# Reading a nanobody interface on a DUF4156 protein, one mutant at a time

The target is a DUF4156 domain-containing protein from Polynucleobacter; the name marks a family whose function is not yet assigned. The binder is a nanobody, a single antibody domain that reaches its target mainly through three loops. Both chains are numbered sequentially as shown here, not by an antibody scheme.

Target sequence: MKMVSHYLVVFLGLMLAACSTPVSQFGVYRQSDGTVGVHAPKDAKENEAQEVALEECKKEGKRTATILESRKTVNDRFPLTYIYLCR

Starting nanobody: QVQLVESGGGLVQAGGSLRLSCAASGFTSDNAVMHWYRQAPGKEREWVAAIALDIGITHYADSVKGRFTISRDNAKNTVYLQMNSLKPEDTAVYYCNVTEYYGGGRQLYYWGQGTQVTVSS

All the structures and binding effects described here are computed by a structure prediction model; none has been measured in a laboratory.

## The site on the target

The site combines a helix and neighbouring strands. The helix offers Glu46, Gln50, Glu51 and Leu54, a mostly polar and acidic face. The strands offer a run from Arg63 to Arg71, with Ile67 and Leu68 as greasy patches among polar neighbours, plus Tyr84, Leu85 and Arg87. A binder therefore meets negative charge on one side, positive charge on another, and a modest hydrophobic strip.

## The first loop and Arg87

The first mutant joins two mutations, Asn31→Asp in the binder's first loop and Gly103→Asp in its third. The model gives the starting design no reliable placement on the target, so the old residues have no contacts to describe. The double mutant is predicted to bind far better and becomes the current lead. Asp31 now lies against the target's Arg87 and hydrogen-bonds to it through its backbone, while Asp103 has no steady contact. Negative charge near an arginine is a plausible help, but the two mutations arrive together and the credit cannot be divided.

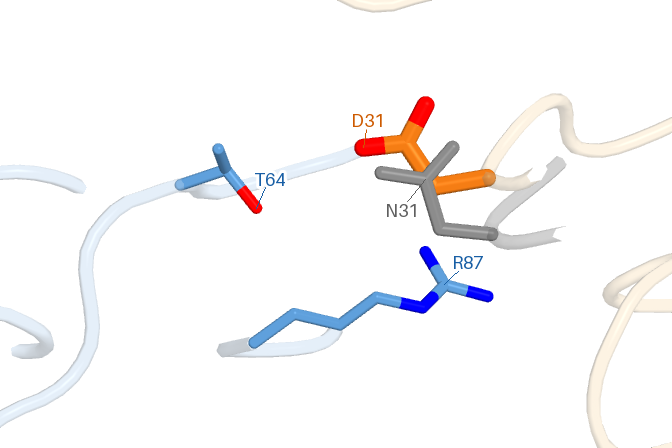
Asn31→Asp with the target's Thr64 and Arg87; the old side chain is gray, the new one orange and the target's residues blue. Dashes in these pictures mark polar contacts in a single prediction; the discussion ignores those that don't recur across predictions.

## The second loop beside Leu85 and Arg87

The next mutant carries Ala52→Leu in the second loop and Tyr109→Lys in the third. In the current lead, Ala52 makes only light contact with the target's Leu85 and Arg87, while Tyr109 rests against Glu46 and hydrogen-bonds to it. Computed binding goes down sharply, and the lead stays. The model no longer settles on a placement, so there are no new contacts to read and no way to tell which mutation does the harm.

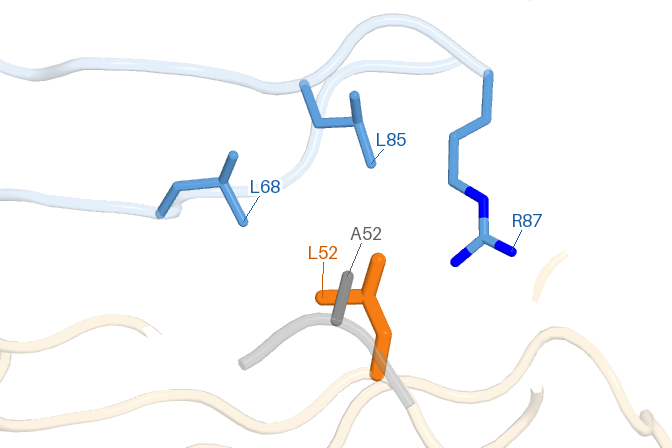
Ala52→Leu with the target's Leu68, Leu85 and Arg87.

Ala52→Leu returns, now with Ala32→Val in the first loop. Ala32 has no steady contact with the target. This mutant, too, is predicted to bind far worse than the current lead, which is kept. The placement is lost again, and the pair leaves the cause open.

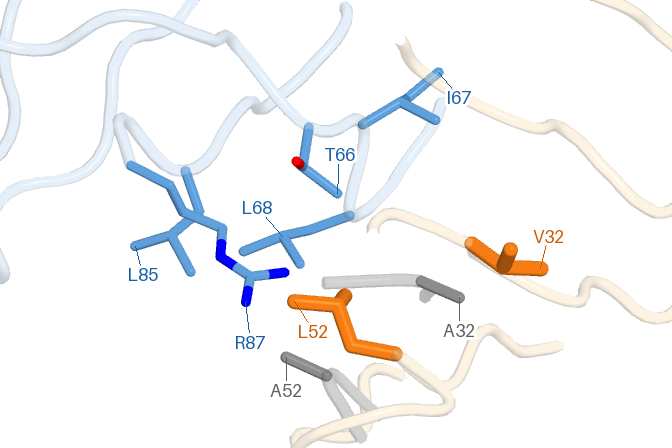
Ala52→Leu and Ala32→Val with the target's Thr66, Ile67, Leu68, Leu85 and Arg87.

Another pairing sets Ala52→Leu beside Thr99→Ile in the third loop, where Thr99 lies against the target's Ile67. Ile might seem a natural partner for Ile, yet the drop in computed binding is large and the lead does not change. With no dependable placement, the contacts cannot say whether position 52, position 99 or both are responsible.

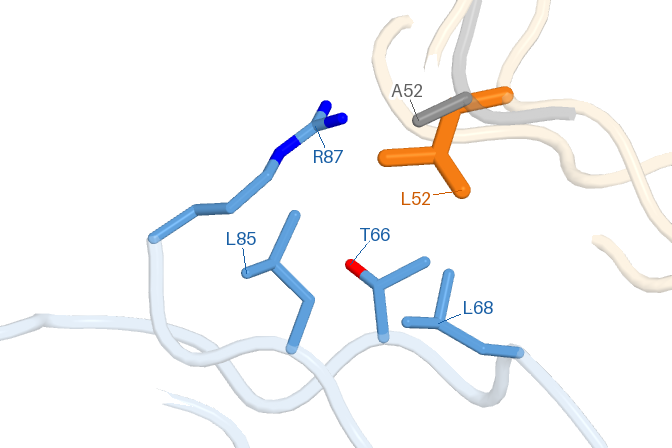
Ala52→Leu with the target's Thr66, Leu68, Leu85 and Arg87.

Ala32→Val is then made alone. It is predicted to bind worse, though not drastically so, and is not carried forward. Val32 comes into slight contact with Arg87, and neighbouring Asp31 trades its backbone hydrogen bond to Arg87 for a salt bridge. Since a salt bridge is usually welcome, these contacts do not explain the loss.

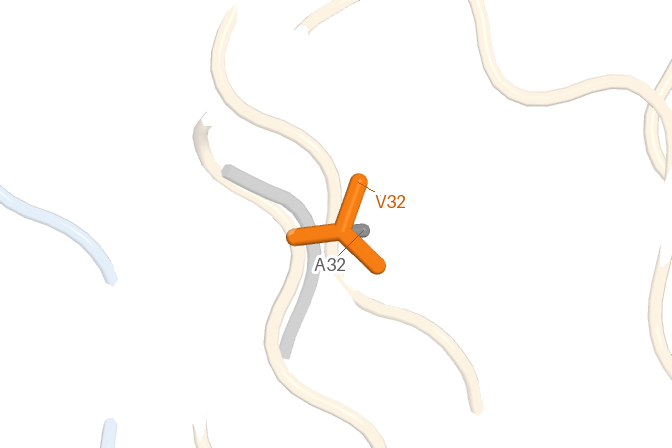
Ala32→Val in the binder's first loop, where no target residue is close enough to be drawn.

Ala52→Leu also gets its turn alone, replacing the small side chain that grazes Leu85 and Arg87. Computed binding falls far below that of the current lead, which remains in place. The placement disappears with this single mutation. A likely reason is size: Leu is much bulkier than Ala, and this spot may have little room.

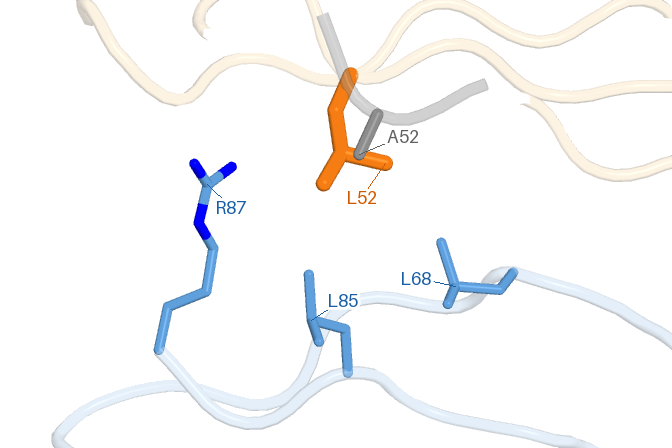
Ala52→Leu, made alone, with the target's Leu68, Leu85 and Arg87.

## The third loop against Ile67

Thr99→Ile comes back with Met34→Val in the first loop. Thr99 touches Ile67; Met34 has no steady contact with the target. The mutant is predicted to bind far worse, and the lead is retained. Again no trustworthy placement emerges. Thr99→Ile has now appeared in two poor mutants, but never by itself, so suspicion is fair and proof is absent.

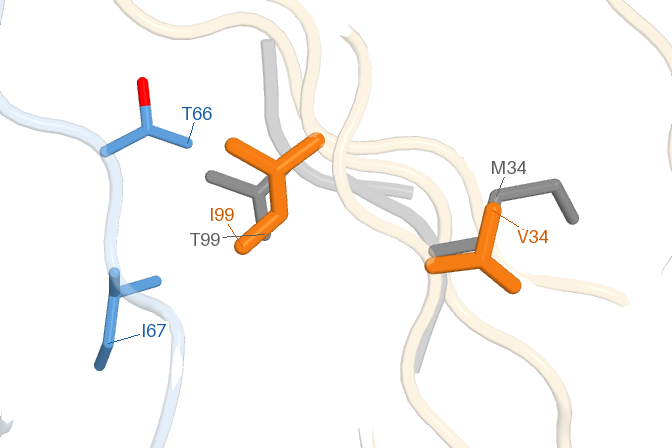
Thr99→Ile and Met34→Val with the target's Thr66 and Ile67.

## The salt bridge to Arg87

Asp54, in the second loop, forms a salt bridge with the target's Arg87. The mutation Asp54→Glu keeps the negative charge and lengthens the side chain. This mutant is predicted to bind worse, so Asp54 stays. Glu54 only brushes Arg87. Asp30 gains a backbone hydrogen bond to Arg87 and Asp31 gains a hydrogen bond to Thr64, but Asp31 loses its own backbone bond to Arg87. The longer acid probably fits this pairing less well.

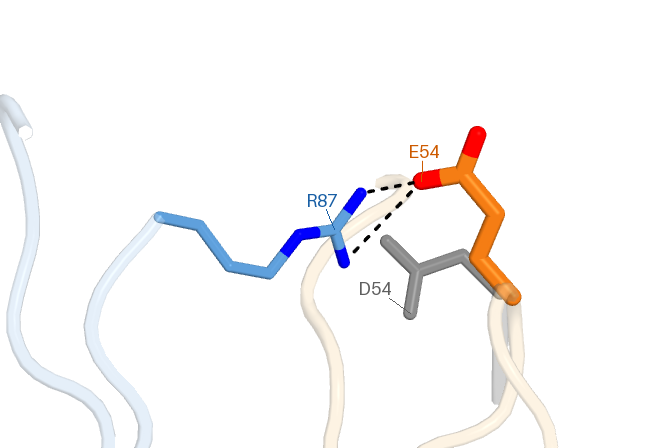
Asp54→Glu with the target's Arg87.

Asp54→Asn tests the opposite change, keeping roughly the same size but removing the charge that pairs with Arg87. Computed binding goes down by a large margin, and the current lead stands. No reliable placement remains. Loss of the charge is the likely cause, since a neutral amide cannot form a salt bridge with arginine.

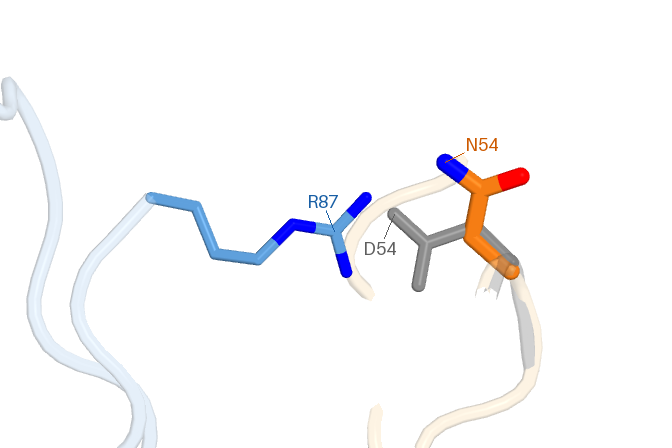
Asp54→Asn with the target's Arg87.

## From Leu68 to the acidic helix

This mutant combines Ala50→Val in the second loop with Tyr109→Asp in the third. Ala50 sits against the target's Leu68, and Tyr109 both touches and hydrogen-bonds to Glu46. The result is predicted to bind far worse and is dropped. With the placement gone, the contacts settle nothing, though an acid facing Glu46 would be expected to be repelled. Ala50→Val may share the blame.

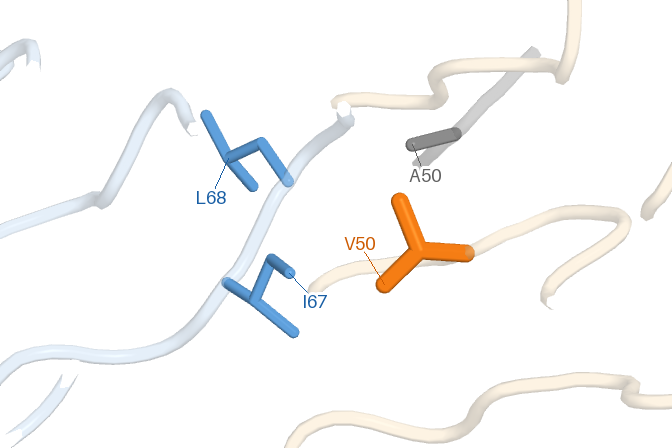
Ala50→Val with the target's Ile67 and Leu68.

Ala50→Leu is paired with Arg106→Asn in the third loop. Ala50 still borders Leu68, and Arg106 makes a faint contact with Gln50 on the helix. Computed binding drops heavily, leaving the lead as it was. The placement fails once more. Crowding by the larger Leu is possible, but the change at Arg106 cannot be excluded.

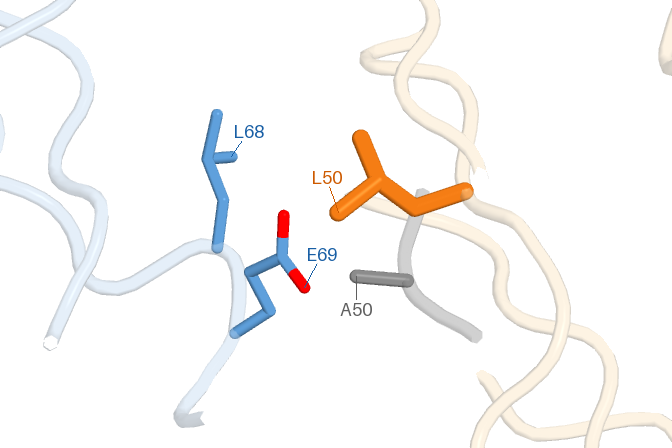
Ala50→Leu with the target's Leu68 and Glu69.

Ala52→Thr puts a polar side chain, smaller than Leu, at the position that lightly meets Leu85 and Arg87. On its own, it is predicted to bind far worse than the current lead and is not adopted. The model finds no dependable placement. Leu and Thr differ in polarity but both are larger than Ala, which again points to limited space.

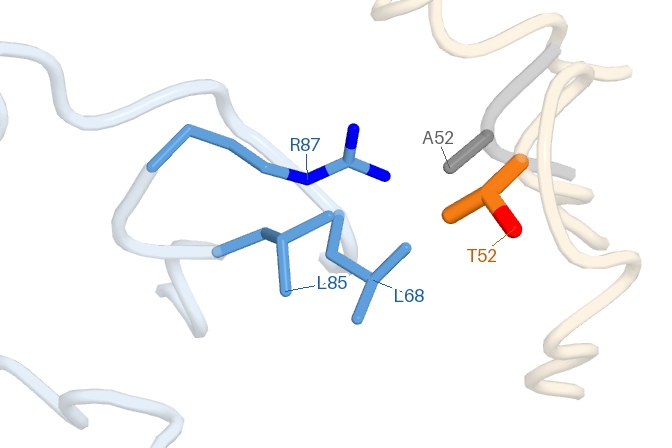
Ala52→Thr with the target's Leu68, Leu85 and Arg87.

Gly105→Tyr introduces a large aromatic side chain in the third loop, where Gly105 hydrogen-bonds to the target's Gln50 through its backbone. The mutant is predicted to bind worse, and Gly105 is kept. Tyr105 makes only loose contacts with Gln50 and Leu54, and the backbone hydrogen bond is gone. The added bulk probably disturbs that close approach.

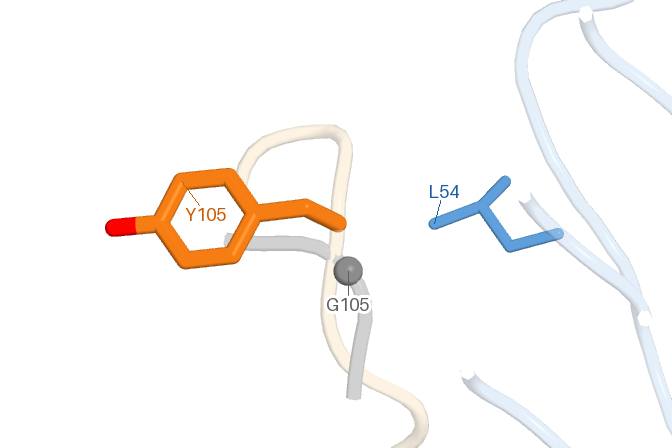
Gly105→Tyr with the target's Leu54.

Val33→Ile and Ile57→Leu, in the first and second loops, exchange greasy side chains for similar ones. Val33 lies against Thr66 and Leu68; Ile57 has no steady contact. Computed binding is essentially unchanged, and the lead is not replaced. Ile33 adds Leu85 to its neighbours and Leu57 lightly reaches Asp33, Thr35, Leu68 and Leu85 of the target, but the binder's Trp47 loses its contact with Leu68. Those gains and losses may simply offset each other.

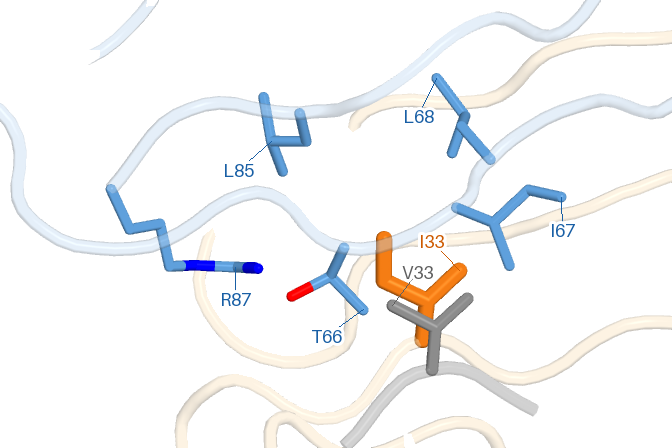
Val33→Ile with the target's Thr66, Ile67, Leu68, Leu85 and Arg87.

## The third loop along Thr64 to Thr66

Tyr101→Asn replaces a large aromatic side chain, resting against the target's Thr64, with a small polar one. This mutant is predicted to bind far better and becomes the current lead. Asn101 keeps the contact with Thr64 and adds a hydrogen bond to Thr66. In exchange, Trp47 loses a hydrogen bond to the backbone of Leu68 and Gln107 loses its contact with Thr66. A compact polar side chain seems to suit this polar stretch.

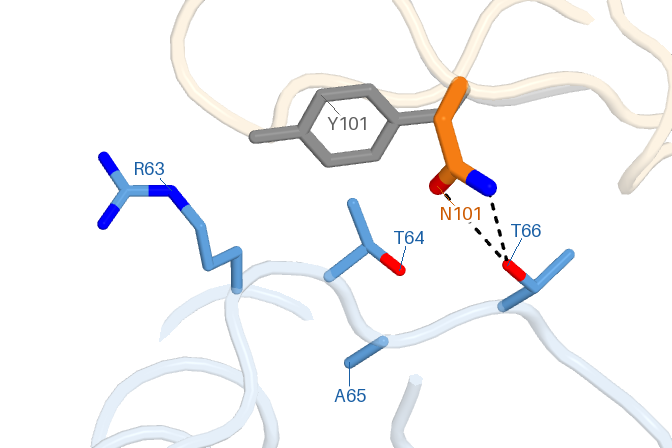
Tyr101→Asn with the target's Arg63, Thr64, Ala65 and Thr66.

The new lead is then given Asn101→Gln together with Asp54→Thr. Asn101 has the contacts just described, and Asp54 still holds its salt bridge to Arg87. The pair is predicted to bind far worse, so neither mutation is kept. Gln101 touches Thr64 and Ala65 and hydrogen-bonds to the backbone of Ala65, but no longer to Thr66. Thr54 rests against Arg87 without a salt bridge, and Asp31's backbone bond to Arg87 is lost. The missing charge at position 54 is a likely contributor; the share due to Gln101 is unknown.

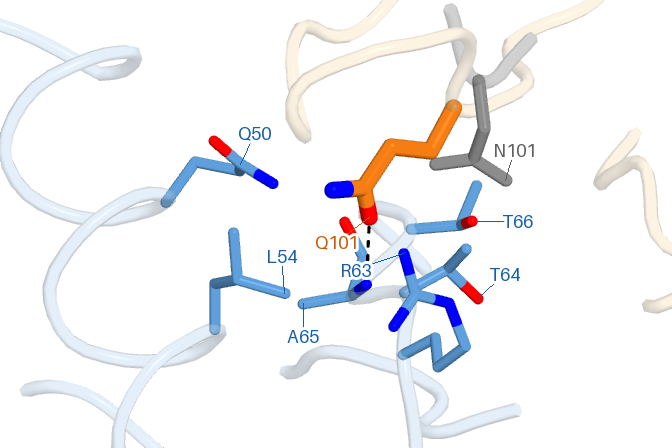
Asn101→Gln with the target's Gln50, Leu54, Arg63, Thr64, Ala65 and Thr66.

## The third loop and Glu46

Tyr109→Lys now appears without a partner. In the current lead, Tyr109 hydrogen-bonds to the target's Glu46. The mutant is predicted to bind better, and it takes over as the current lead. Lys109 forms a salt bridge with Glu46, and Asn101 gains a hydrogen bond to the backbone of Ala65. Opposite charges offer a simple reason. The earlier failure of this mutation came alongside Ala52→Leu, which does great harm alone.

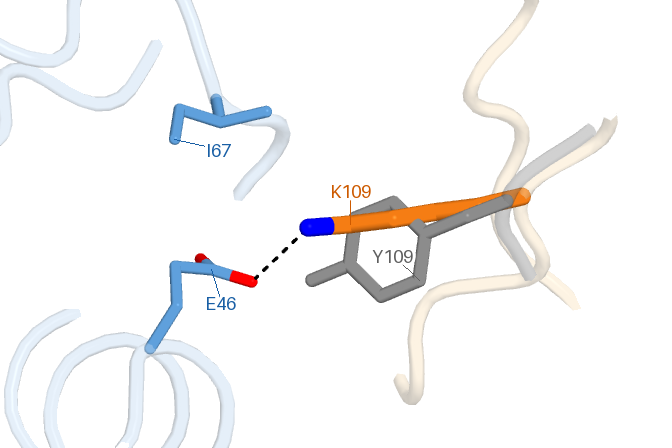
Tyr109→Lys with the target's Glu46 and Ile67.

Ala50→Ile and Gly105→Asp are made together. Ala50 borders Leu68, and Gly105 supplies the backbone hydrogen bond to Gln50. Computed binding goes down steeply, and the lead is unchanged. No reliable placement is left to examine. Both new side chains are larger than the old ones, so crowding is possible at either position, or both.

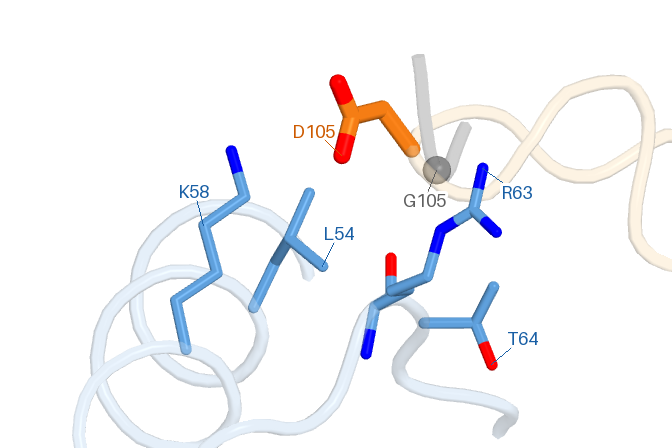
Gly105→Asp, laid onto the earlier design's pose, with the target's Leu54, Lys58, Arg63 and Thr64.

Gln107→Asn shortens a side chain that hydrogen-bonds to Glu46 and to the backbone of Ile67 while resting against Gln50. The mutant is predicted to bind about as well as the current lead, and Gln107 is retained. Asn107 still meets Gln50 and the backbone of Ile67, and adds a hydrogen bond to the backbone of Ala65. It gives up Glu46, and Asn101 loses its own bond to the Ala65 backbone. The exchange looks roughly even.

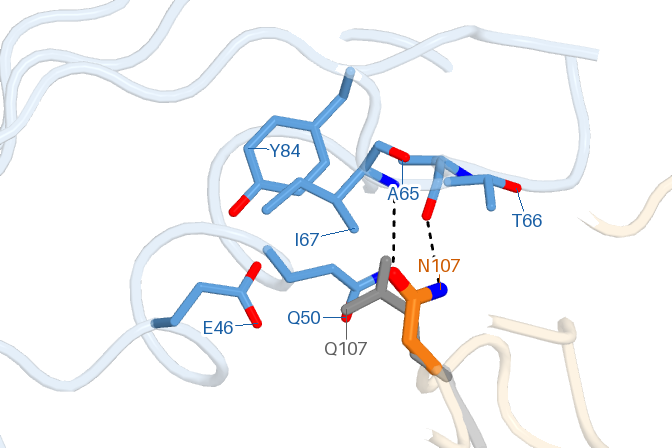
Gln107→Asn with the target's Glu46, Gln50, Ala65, Thr66, Ile67 and Tyr84.

## The assembled interface

The best design overall is the lead with Asp31, Asn101, Asp103 and Lys109. It is predicted to bind far better than the starting nanobody, and the model places it with confidence.

Final nanobody: QVQLVESGGGLVQAGGSLRLSCAASGFTSDDAVMHWYRQAPGKEREWVAAIALDIGITHYADSVKGRFTISRDNAKNTVYLQMNSLKPEDTAVYYCNVTENYDGGRQLKYWGQGTQVTVSS

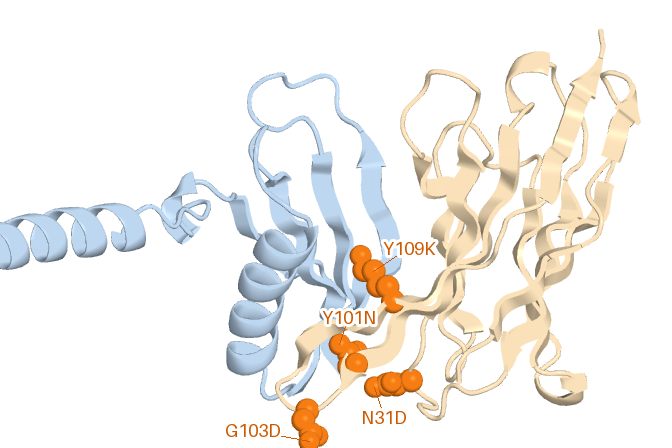
The whole final complex, with the target pale blue, the binder pale orange and the side chains that differ from the start shown as orange spheres.

## What this target wants from a binder

The predictions favor a binder that matches the target's charges at both edges and stays compact between them. At Arg87, they favor an acid, specifically Asp at position 54: Glu, with the same charge, is predicted to be worse, and uncharged Asn much worse. Asp31 also meets Arg87, but its benefit was never separated from that of Asp103. At Glu46, Lys109 is preferred over Tyr. Asp there failed only in company, though its charge is an evident concern.

Along the strand, a small polar side chain at position 101 serves Thr64 and Thr66 well, with Asn strongly favored over Tyr; Gln remains unresolved. Position 107 accepts Gln or Asn. Val33 covers Thr66 and Leu68, and the neutral result with Ile33, made alongside a change at position 57, suggests some tolerance for similar greasy side chains.

Small residues matter where the chains come close. Ala52 should stay, since both Leu and Thr alone are predicted to be very harmful. Ala32 is also better left alone. Gly105 is favored over Tyr, and its backbone bond to Gln50 is worth protecting. Ala50 and Thr99 look sensitive too, but every change there came with another mutation, so that advice is tentative.

Other contacts in the final model, such as the salt bridges from Arg106 to Glu51 and from Asp62 to Arg71, look sensible but were not tested alone. Lys65 sits near the target's Arg71, a like-charge pairing that a future design could reconsider. Above all, the predictions warn against adding bulk at the tight positions or removing the acid that faces Arg87.